The target is a recombinase zinc beta ribbon domain-containing protein from Micromonospora, possibly just one domain of it.

Target sequence: MTTPADLDRWALRGLVHCGYCEEPMQPAQQDGQPRSYRCLSPCGRSATDANGLELMAFRTAVAARTDWGATIRRSDLTTLAADTWARIVVHGDLADVRFVPA

The binder is an antibody Fv that starts as: VH: QVQLQQSGPELVKPGASVKISCKASGYTFTDYYLSWVKQRPGEGPEWIGRIDPGDGFTSSTGKFKDKATLTADKSSNTAYIHLSSLTSEDSAVYFCARTRYSSALGYWGQGTTLTVSS VL: DIQMTQSPASLSASVGEAVTITCRLSENINNFLAWYQQKQGKSPQLLVYRASNLEEGVPSRFSGSGSGTQFSLKINSLQPEDFGTYYCQHHFNETRTFGGGTKLEIK

In silico complex, binder last:
Amino acid sequence: MTTPADLDRWALRGLVHCGYCEEPMQPAQQDGQPRSYRCLSPCGRSATDANGLELMAFRTAVAARTDWGATIRRSDLTTLAADTWARIVVHGDLADVRFVPA
Amino acid sequence: QVQLQQSGPELVKPGASVKISCKASGYTFTDYYLSWVKQRPGEGPEWIGRIDPGDGFTSSTGKFKDKATLTADKSSNTAYIHLSSLTSEDSAVYFCARTRYSSALGYWGQGTTLTVSS
Amino acid sequence: DIQMTQSPASLSASVGEAVTITCRLSENINNFLAWYQQKQGKSPQLLVYRASNLEEGVPSRFSGSGSGTQFSLKINSLQPEDFGTYYCQHHFNETRTFGGGTKLEIK
């Protein structure tokens, strides 16, 4: 039996960087709010929606990684992203994201 | 130990172009932004812009958008600034500098003196 | 456009004295302000980042403080090697702007 606590809820932990302050963005969630990635100190940008960024990262990585075979699951995202990207840089919001190759 | 070694002094005529290099060593070149800074004699530094060598992304101030082009070559661990349509206002020392924390510039090249003279 | 005013433009002081240099900004930049020292003919050297964090190797007589729109660099008990020019720089958002500088001279 596997519980949700056995999976990291932030699949891109350690990979998301802020384009403003050039620092890693950290997992964050307030009760009743969506999961996000945010800067430790406010640097003039808002937090980035984690679900949206993670979906974008997954789809981008699948398109880039034909060597991973035909079936790739959401649970593979952390490994796939870390193997594919050195960092994922968010400048303003989800309209301005860069996927820097490993 | 992080080192940024810049190319030597340049003497050029107005209207010409120049390319200044910054060779990085002692760290993974593609992990950090590199900035370029201009300093005219007797004046303070002026930030030109930065490049992410990992994917070639650049950002620069509007003042330099049409003057300076930033590039990076991953295979040689070298960043470049290309300055075009040179005038006497472009005579300055040009520094490359690497980010250390929160875009603060912790490591600097030795500077490259550019003289634009008739 | 974030405007920066660094003061004073020049300052004379004796070895052993304490001095304070200030930097004011037209907008709240949180703590994204750095301080640099530059000796004539040399590259700038980072002293302080994020307003109050000393760079490795910087003597403890240097301290940075402030947040928002007003910041200070203090040098306690000046040493002969501390004379030179000091610059603040904001590194907020994607823009980076240096202050006008403070020339610190021996009295």
């Amino acid at each position: 039996m596997t519980t949700p606590a056995d999976l990291d809820r932030w699949a891109l932990r350690g990979l998301v960087h802020c384009g403003y302050c050039e620092e890693p963005m950290q997992p964050a969630q307030q009760d009743g709010q969506p999961r996000s990635y945010r800067c430790l100190s406010p640097c003039g940008r808002s937090a980035t929606d984690a679900n949206g960024l993670e979906l974008m990262a997954f789809r981008t990585a699948v398109a880039a990684r034909t060597d991973w075979g035909a079936t790739i699951r959401r649970s593979d995202l952390t490994t796939l992203a870390a193997d594919t990207w050195a960092r994922i840089v968010v400048h303003g919001d989800l309209a301005d994201v860069r996927f820097v190759p490993a | 130990q992080v080192q940024l070694q810049q190319s030597g002094p340049e003497l050029v005529k107005p209207g010409a172009s120049v390319k200044i290099s910054c060779k990085a060593s002692g760290y993974t070149f593609t992990d950090y932004y590199l900035s370029w800074v201009k300093q005219r004699p007797g004046e303070g530094p002026e930030w030109i812009g930065r490049i992410d060598p990992g994917d070639g992304f650049t950002s620069s101030t509007g003042k330099f958008k049409d003057k300076a082009t930033l590039t990076a070559d991953k295979s040689s661990n070298t960043a470049y600034i290309h300055l075009s349509s040179l005038t006497s206002e472009d005579s300055a020392v040009y520094f490359c500098a690497r980010t250390r924390y929160s875009s603060a510039l912790g490591y600097w090249g030795q500077g490259t003196t550019l003289t634009v003279s008739s | 456009d974030i405007q920066m005013t660094q003061s004073p433009a020049s300052l004379s002081a004796s070895v052993g004295e304490a001095v304070t240099i200030t930097c004011r900004l037209s907008e709240n930049i949180n703590n994204f302000l750095a301080w640099y020292q530059q000796k004539q003919g040399k590259s700038p050297q980072l002293l302080v980042y994020r307003a109050s964090n000393l760079e490795e190797g910087v003597p403890s007589r240097f301290s940075g403080s402030g947040s928002g729109t007003q910041f200070s660099l203090k040098i306690n008990s000046l040493q002969p090697e501390d004379f030179g020019t000091y610059y603040c720089q904001h590194h907020f958002n994607e823009t980076r702007t240096f202050g006008g500088g403070t020339k610190l001279e021996i009295k």

The site combines loops (Gly19 to Glu23, Ser41 to Gly44, and His91) with strands carrying Arg87, Val89, Arg98, Val100 and Pro101. Binder residues are marked HC (heavy chain) or LC (light chain) and numbered sequentially along each chain; unmarked residues belong to the target. All structures and binding effects here are computed and would need experiments to confirm them. Each candidate is built on and compared with the baseline, the best design so far.

Q: HC Ser102 in CDR-H3 hydrogen-bonds to Glu23 through both backbone and side chain. What follows from changing HC serine 102 to glycine?

A: Computed binding goes down. The glycine only grazes Cys21, Glu22 and Glu23, and both bonds disappear. The hydroxyl probably helps hold this loop against the acidic Glu23.

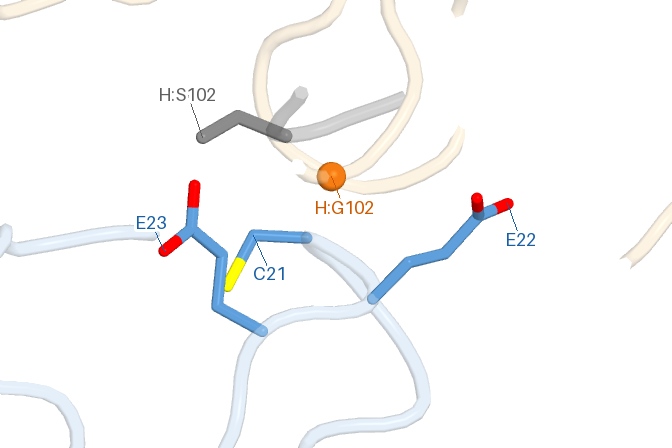
HC serine 102 to glycine beside Cys21, Glu22 and Glu23, with the old residue gray, the new one orange and the target blue. Throughout, dashed lines are the polar contacts of just the one model drawn; the description keeps to bonds found in a majority of the models.

Q: HC Gly54 in CDR-H2 lightly brushes Arg87, Val100 and Pro101. How does HC glycine 54 to phenylalanine fare?

A: It is predicted to bind far worse, with no reliable bound structure. A rigid aromatic ring may fit poorly so close to the target's strands.

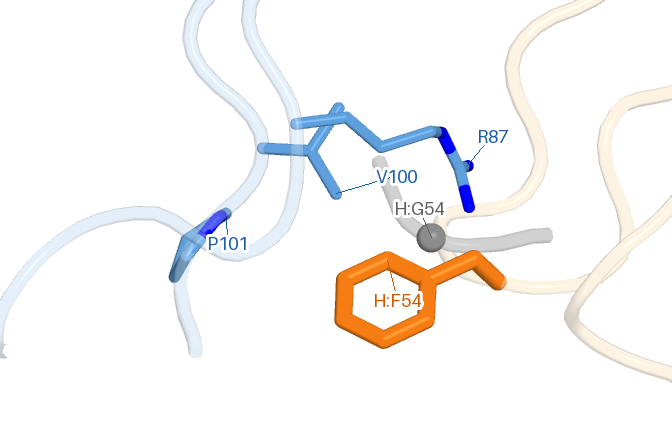
HC glycine 54 to phenylalanine near Arg87, Val100 and Pro101.

Q: HC Asp55 forms a salt bridge with Arg98 and rests against Val100. What does HC aspartate 55 to asparagine do?

A: It is expected to hurt greatly, leaving the binder's placement uncertain. Asparagine is similar in size but neutral, which suggests that the charge facing Arg98 matters.

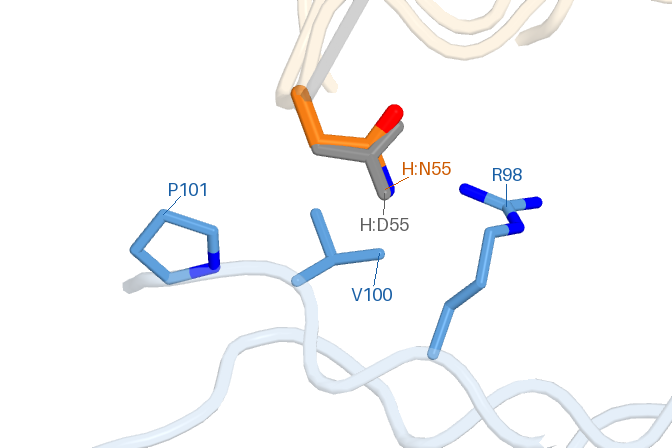
HC aspartate 55 to asparagine, overlaid on the baseline pose near Arg98, Val100 and Pro101.

Q: HC Asp52 makes salt bridges with Arg87 and Arg98, HC Phe57 lies against His91 and Arg98, and HC Tyr101 skims Glu23. What about HC aspartate 52 to glutamate, phenylalanine 57 to tyrosine and tyrosine 101 to arginine together?

A: The modelled interface deteriorates severely, and no dependable arrangement emerges. Glutamate keeps the charge but may be too long to sit between the two arginines, though any of the three substitutions could be responsible.

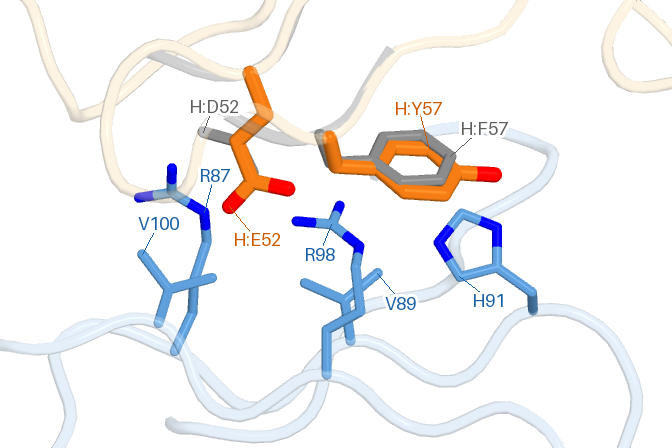
HC aspartate 52 to glutamate and phenylalanine 57 to tyrosine, overlaid on the baseline pose near Arg87, His91 and Arg98.

Q: HC Tyr33 presses on Glu22 and hydrogen-bonds to Arg98, HC Asp55 pairs with Arg98, and HC Thr99 hydrogen-bonds to Glu22. What comes of HC tyrosine 33 to proline, aspartate 55 to serine and threonine 99 to serine?

A: Computed binding drops steeply, with no trustworthy complex. Removing two partners of Arg98 is a likely cause, while the mild change at HC position 99 cannot be judged separately.

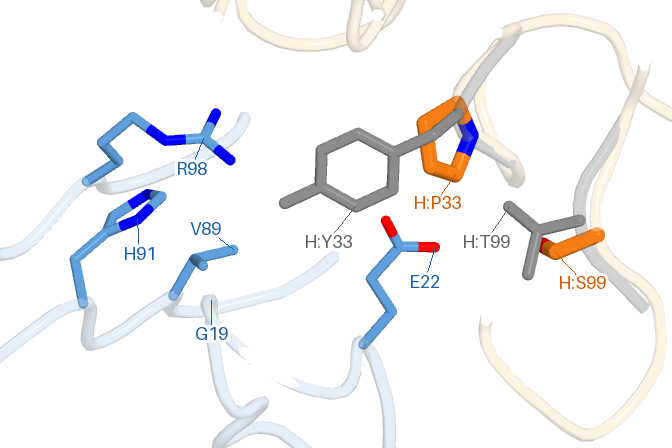
HC tyrosine 33 to proline and threonine 99 to serine, overlaid on the baseline pose near Glu22 and Arg98.

Q: HC Tyr33 and HC Phe57 both touch Arg98, while LC Glu94 contacts Tyr20 and hydrogen-bonds to His91. What if a candidate combines HC tyrosine 33 to serine, HC phenylalanine 57 to aspartate and LC glutamate 94 to phenylalanine?

A: It is predicted to bind much worse and has no convincing docked position. Losing two rings around Arg98 and a polar partner for His91 may together be too costly.

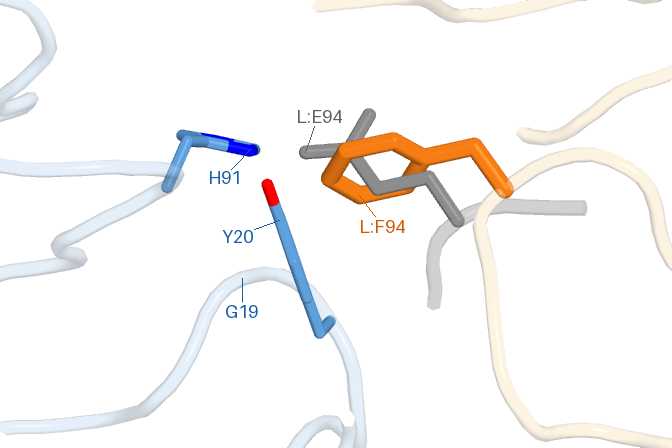
LC glutamate 94 to phenylalanine, overlaid on the baseline pose near Gly19, Tyr20 and His91.

Q: LC Phe32 in CDR-L1 covers Cys21, Ser41, Pro42 and Cys43. What is the effect of LC phenylalanine 32 to leucine?

A: Computed binding barely moves, so the baseline stays. Leucine packs only against Cys43, suggesting that the ring's broader coverage adds little.

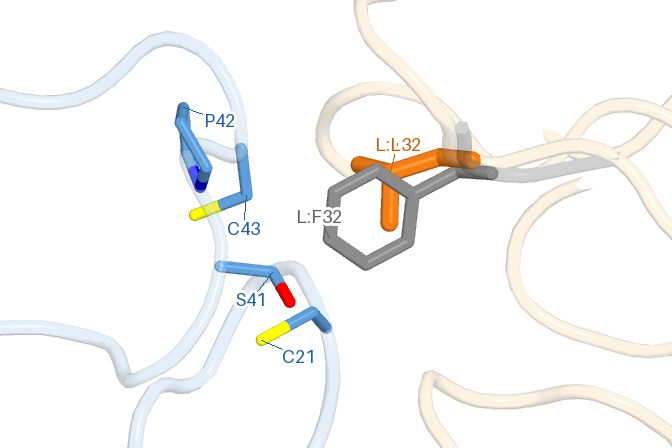
LC phenylalanine 32 to leucine beside Cys21, Ser41, Pro42 and Cys43.

Q: HC Arg50 forms a salt bridge with Glu22 and hydrogen-bonds to the Gly19 backbone, HC Asp52 links Arg87 and Arg98, and HC Phe57 meets His91 and Arg98. How do HC arginine 50 to alanine, aspartate 52 to threonine and phenylalanine 57 to asparagine perform?

A: The trio is predicted to diminish binding drastically, and the pose becomes unreliable. CDR-H2 gives up two complementary charges and an aromatic surface, and each loss may contribute.

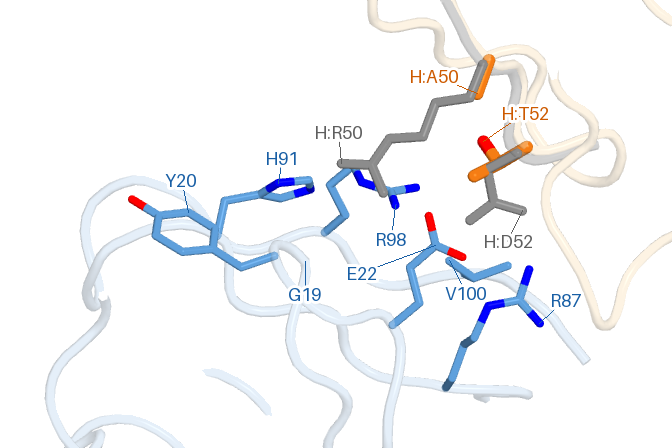
HC arginine 50 to alanine and aspartate 52 to threonine, overlaid on the baseline pose near Glu22, Arg87 and Arg98.

Q: The HC Thr30 backbone hydrogen-bonds to Arg87, HC Asp52 pairs with Arg87 and Arg98, and LC Arg50 hydrogen-bonds to Ser41. What happens with HC threonine 30 to alanine, HC aspartate 52 to glutamine and LC arginine 50 to serine?

A: The combination is expected to hurt badly, and the complex cannot be modelled with confidence. Alanine can still make a backbone bond, so suspicion falls more on the other two substitutions, especially the lost charge at HC position 52.

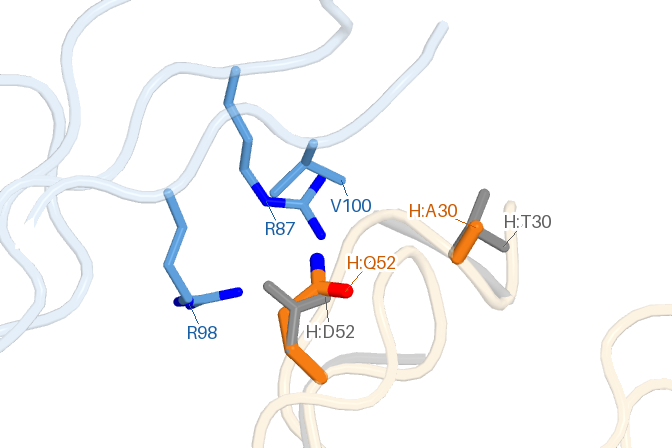
HC aspartate 52 to glutamine and threonine 30 to alanine, overlaid on the baseline pose near Arg87, Arg98 and Val100.

Q: HC Gly54 sits just off the strands, LC Asn31 grazes Ser41, and LC Phe32 spans Cys21 and Ser41 to Cys43. What results from HC glycine 54 to methionine, LC asparagine 31 to phenylalanine and LC phenylalanine 32 to isoleucine?

A: Predicted binding is about the same, and the baseline is kept. The methionine packs against Ala86, Val100 and Ala102, both new LC residues touch Pro42, and the isoleucine also reaches Cys43. Losses elsewhere, including HC Asp52 packing against Arg98, may offset these gains. HC position 54 can apparently accommodate a flexible side chain, at least in this combination.

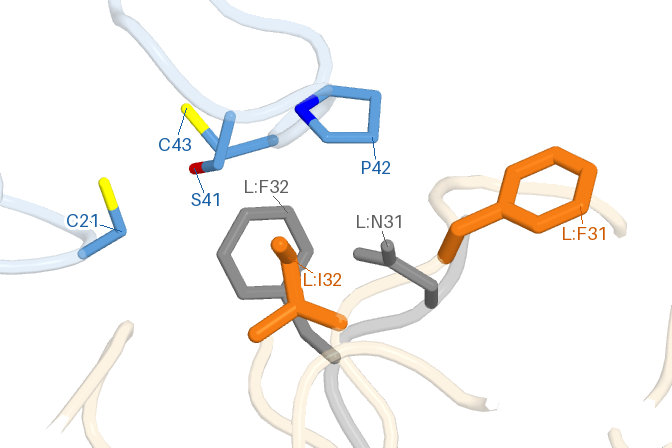
LC phenylalanine 32 to isoleucine and asparagine 31 to phenylalanine beside Cys21, Ser41, Pro42 and Cys43.

Q: HC Phe57 rests on His91 and Arg98. How does HC phenylalanine 57 to tryptophan turn out?

A: The modelled interface improves, and this candidate becomes the baseline. Tryptophan keeps both partners, and its broader ring probably stacks better against the flat histidine and arginine groups. Elsewhere, HC Thr99 now packs against Glu22 and HC Ser103 against Cys21.

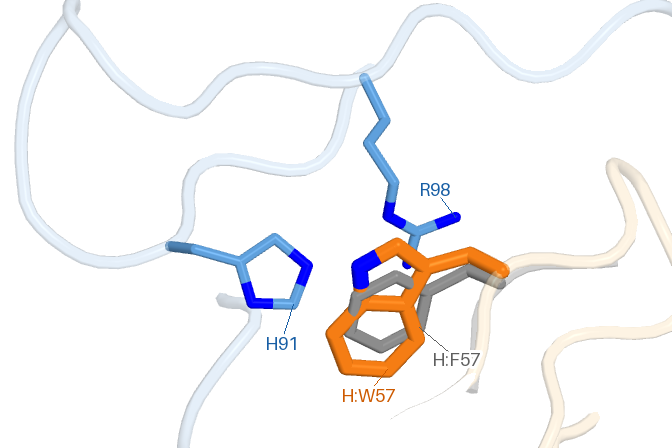
HC phenylalanine 57 to tryptophan beside His91 and Arg98.

Q: HC Thr99 hydrogen-bonds to and packs against Glu22. HC Ser103 touches Cys21 and Glu22, with a backbone bond to Cys21, while LC Glu55 has no stable target contact. What do HC threonine 99 to serine, HC serine 103 to glycine and LC glutamate 55 to phenylalanine bring?

A: Together they are predicted to boost binding, and all three join HC Trp57 in the baseline. HC Ser99 keeps the bond to Glu22, HC Gly103 only brushes Cys21 and Glu22, and LC Phe55 makes no lasting contact. Smaller residues might let CDR-H3 settle more easily, but the contacts do not explain the gain, and no single substitution can be credited.

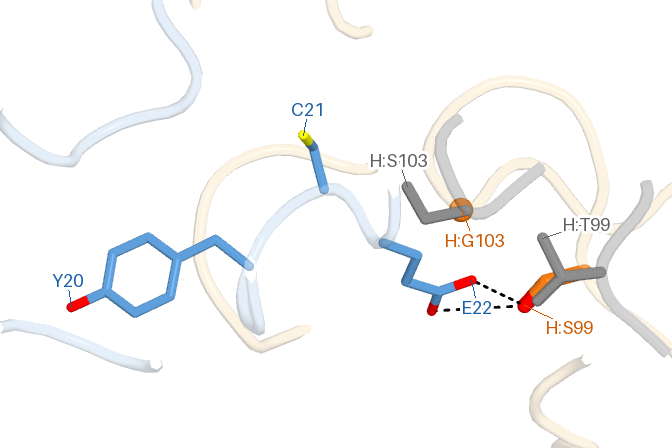
HC serine 103 to glycine and threonine 99 to serine beside Tyr20, Cys21 and Glu22.

Q: HC Ser102 now packs against Glu23 as well as hydrogen-bonding to it. What does HC serine 102 to proline do?

A: It is expected to hurt binding. Proline makes no stable contact, and LC Asn93 loses a backbone bond to Cys43, although HC Arg100 gains bonds to His17 and Glu22. Like glycine, proline lacks the hydroxyl that seems to secure Glu23, and it also has no backbone NH to donate.

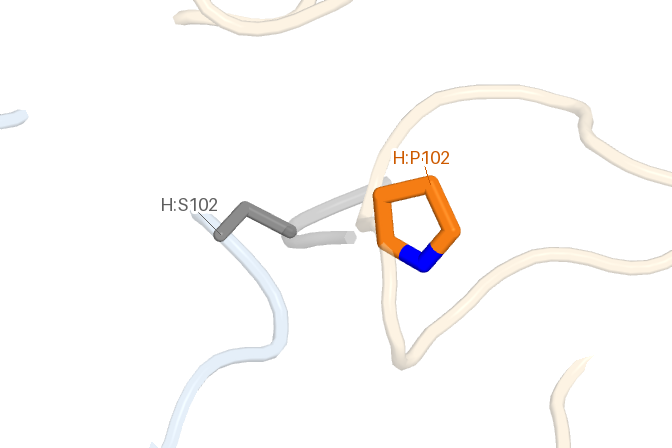
HC serine 102 to proline, with the baseline overlaid on the new pose and no target residue near enough to draw.

Q: HC Gly103 skims Cys21 and Glu22, and LC Phe92 lies against Cys43 and Gly44. LC Arg96 forms a salt bridge with Glu22 and bonds to the Tyr20 backbone. What about HC glycine 103 to tyrosine, LC phenylalanine 92 to tryptophan and LC arginine 96 to asparagine?

A: Computed binding falls sharply, leaving no credible bound model. Glu22 loses a positive partner, and the larger rings may crowd the loops, but these effects cannot be separated.

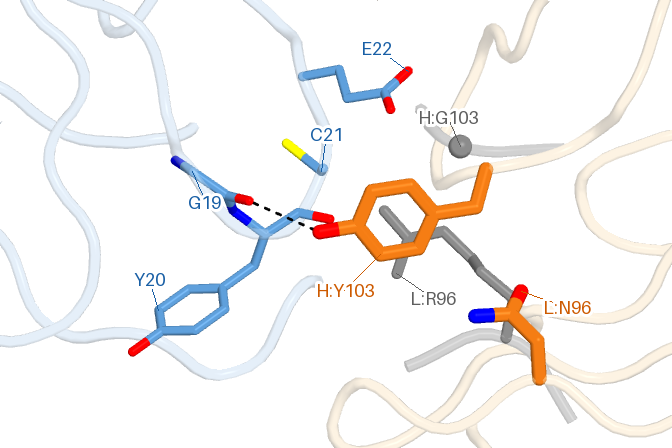
HC glycine 103 to tyrosine and LC arginine 96 to asparagine, overlaid on the baseline pose near Tyr20, Cys21 and Glu22.

Q: LC Asn30 hydrogen-bonds to the Pro42 backbone. How does LC asparagine 30 to tyrosine compare?

A: The candidate is predicted to bind about as well, and the baseline stands. Tyrosine packs against Pro42 instead, apparently an even trade for the hydrogen bond.

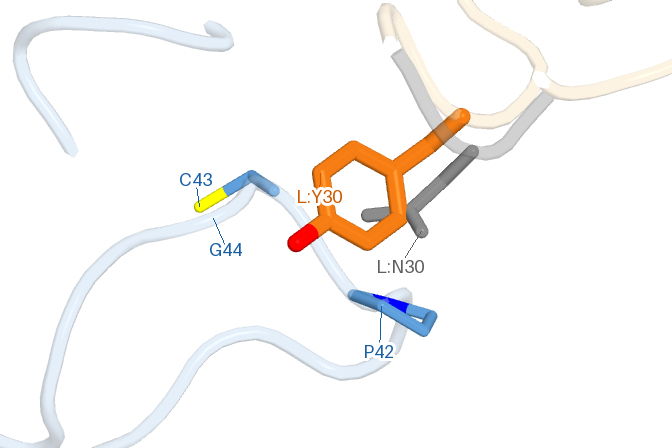
LC asparagine 30 to tyrosine beside Pro42, Cys43 and Gly44.

Q: LC Phe32 still lies across Cys21, Ser41, Pro42 and Cys43. What follows from LC phenylalanine 32 to glycine?

A: Computed binding is essentially unchanged, and the substitution is not adopted. Glycine only grazes Pro42, and the bond from LC Asn93 to Cys43 is lost. LC Arg50 now packs against Pro42, perhaps compensating. As with leucine and isoleucine, the ring seems dispensable.

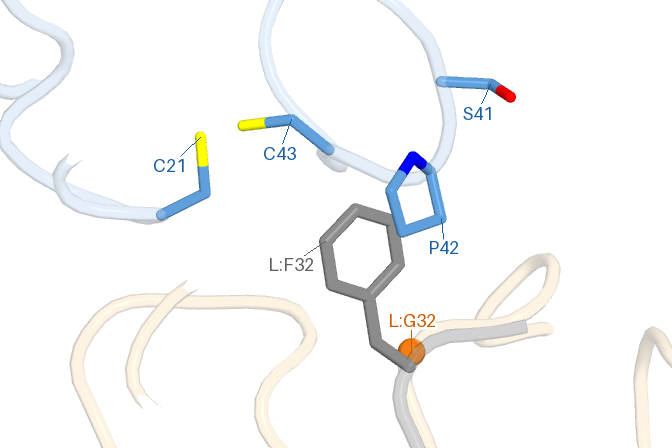
LC phenylalanine 32 to glycine beside Cys21, Ser41, Pro42 and Cys43.

The best design overall carries HC Trp57, HC Ser99, HC Gly103 and LC Phe55. It is predicted to bind better than the starting antibody, with a confidently modelled interface.

Final sequence: VH: QVQLQQSGPELVKPGASVKISCKASGYTFTDYYLSWVKQRPGEGPEWIGRIDPGDGWTSSTGKFKDKATLTADKSSNTAYIHLSSLTSEDSAVYFCARSRYSGALGYWGQGTTLTVSS VL: DIQMTQSPASLSASVGEAVTITCRLSENINNFLAWYQQKQGKSPQLLVYRASNLFEGVPSRFSGSGSGTQFSLKINSLQPEDFGTYYCQHHFNETRTFGGGTKLEIK

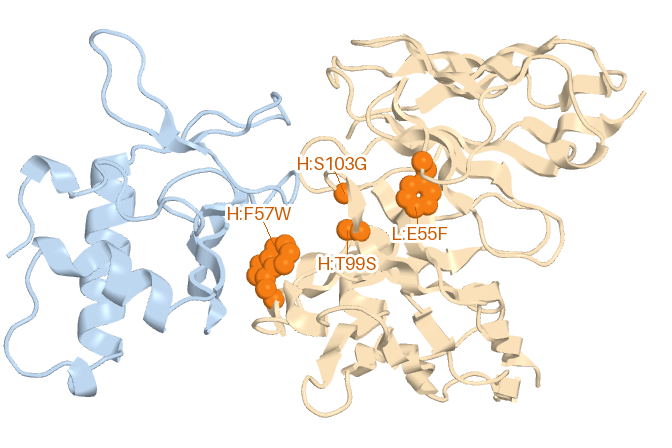
The final complex, with the target pale blue, the binder pale orange and the changed side chains as orange spheres.

The predictions favor matching this target's charges. Arg87 and Arg98 are met by HC Asp52, and Arg98 also by HC Asp55 and HC Tyr33. A broad aromatic at HC position 57, preferably tryptophan, covers His91 and Arg98. Glu22 is held by HC Arg50, LC Arg96 and a hydroxyl at HC position 99, while Glu23 is best served by HC Ser102. Of these, only HC positions 55, 57 and 102 are tested alone; the rest are inferred from contacts and combined substitutions.

The predictions argue against neutralizing HC Asp55, placing phenylalanine at HC position 54, or putting glycine or proline at HC position 102. They also disfavor combinations that strip partners from Arg98 or Glu22. LC positions 30 and 32, facing the Pro42 loop, tolerate varied side chains, though none tried brings an expected gain in binding.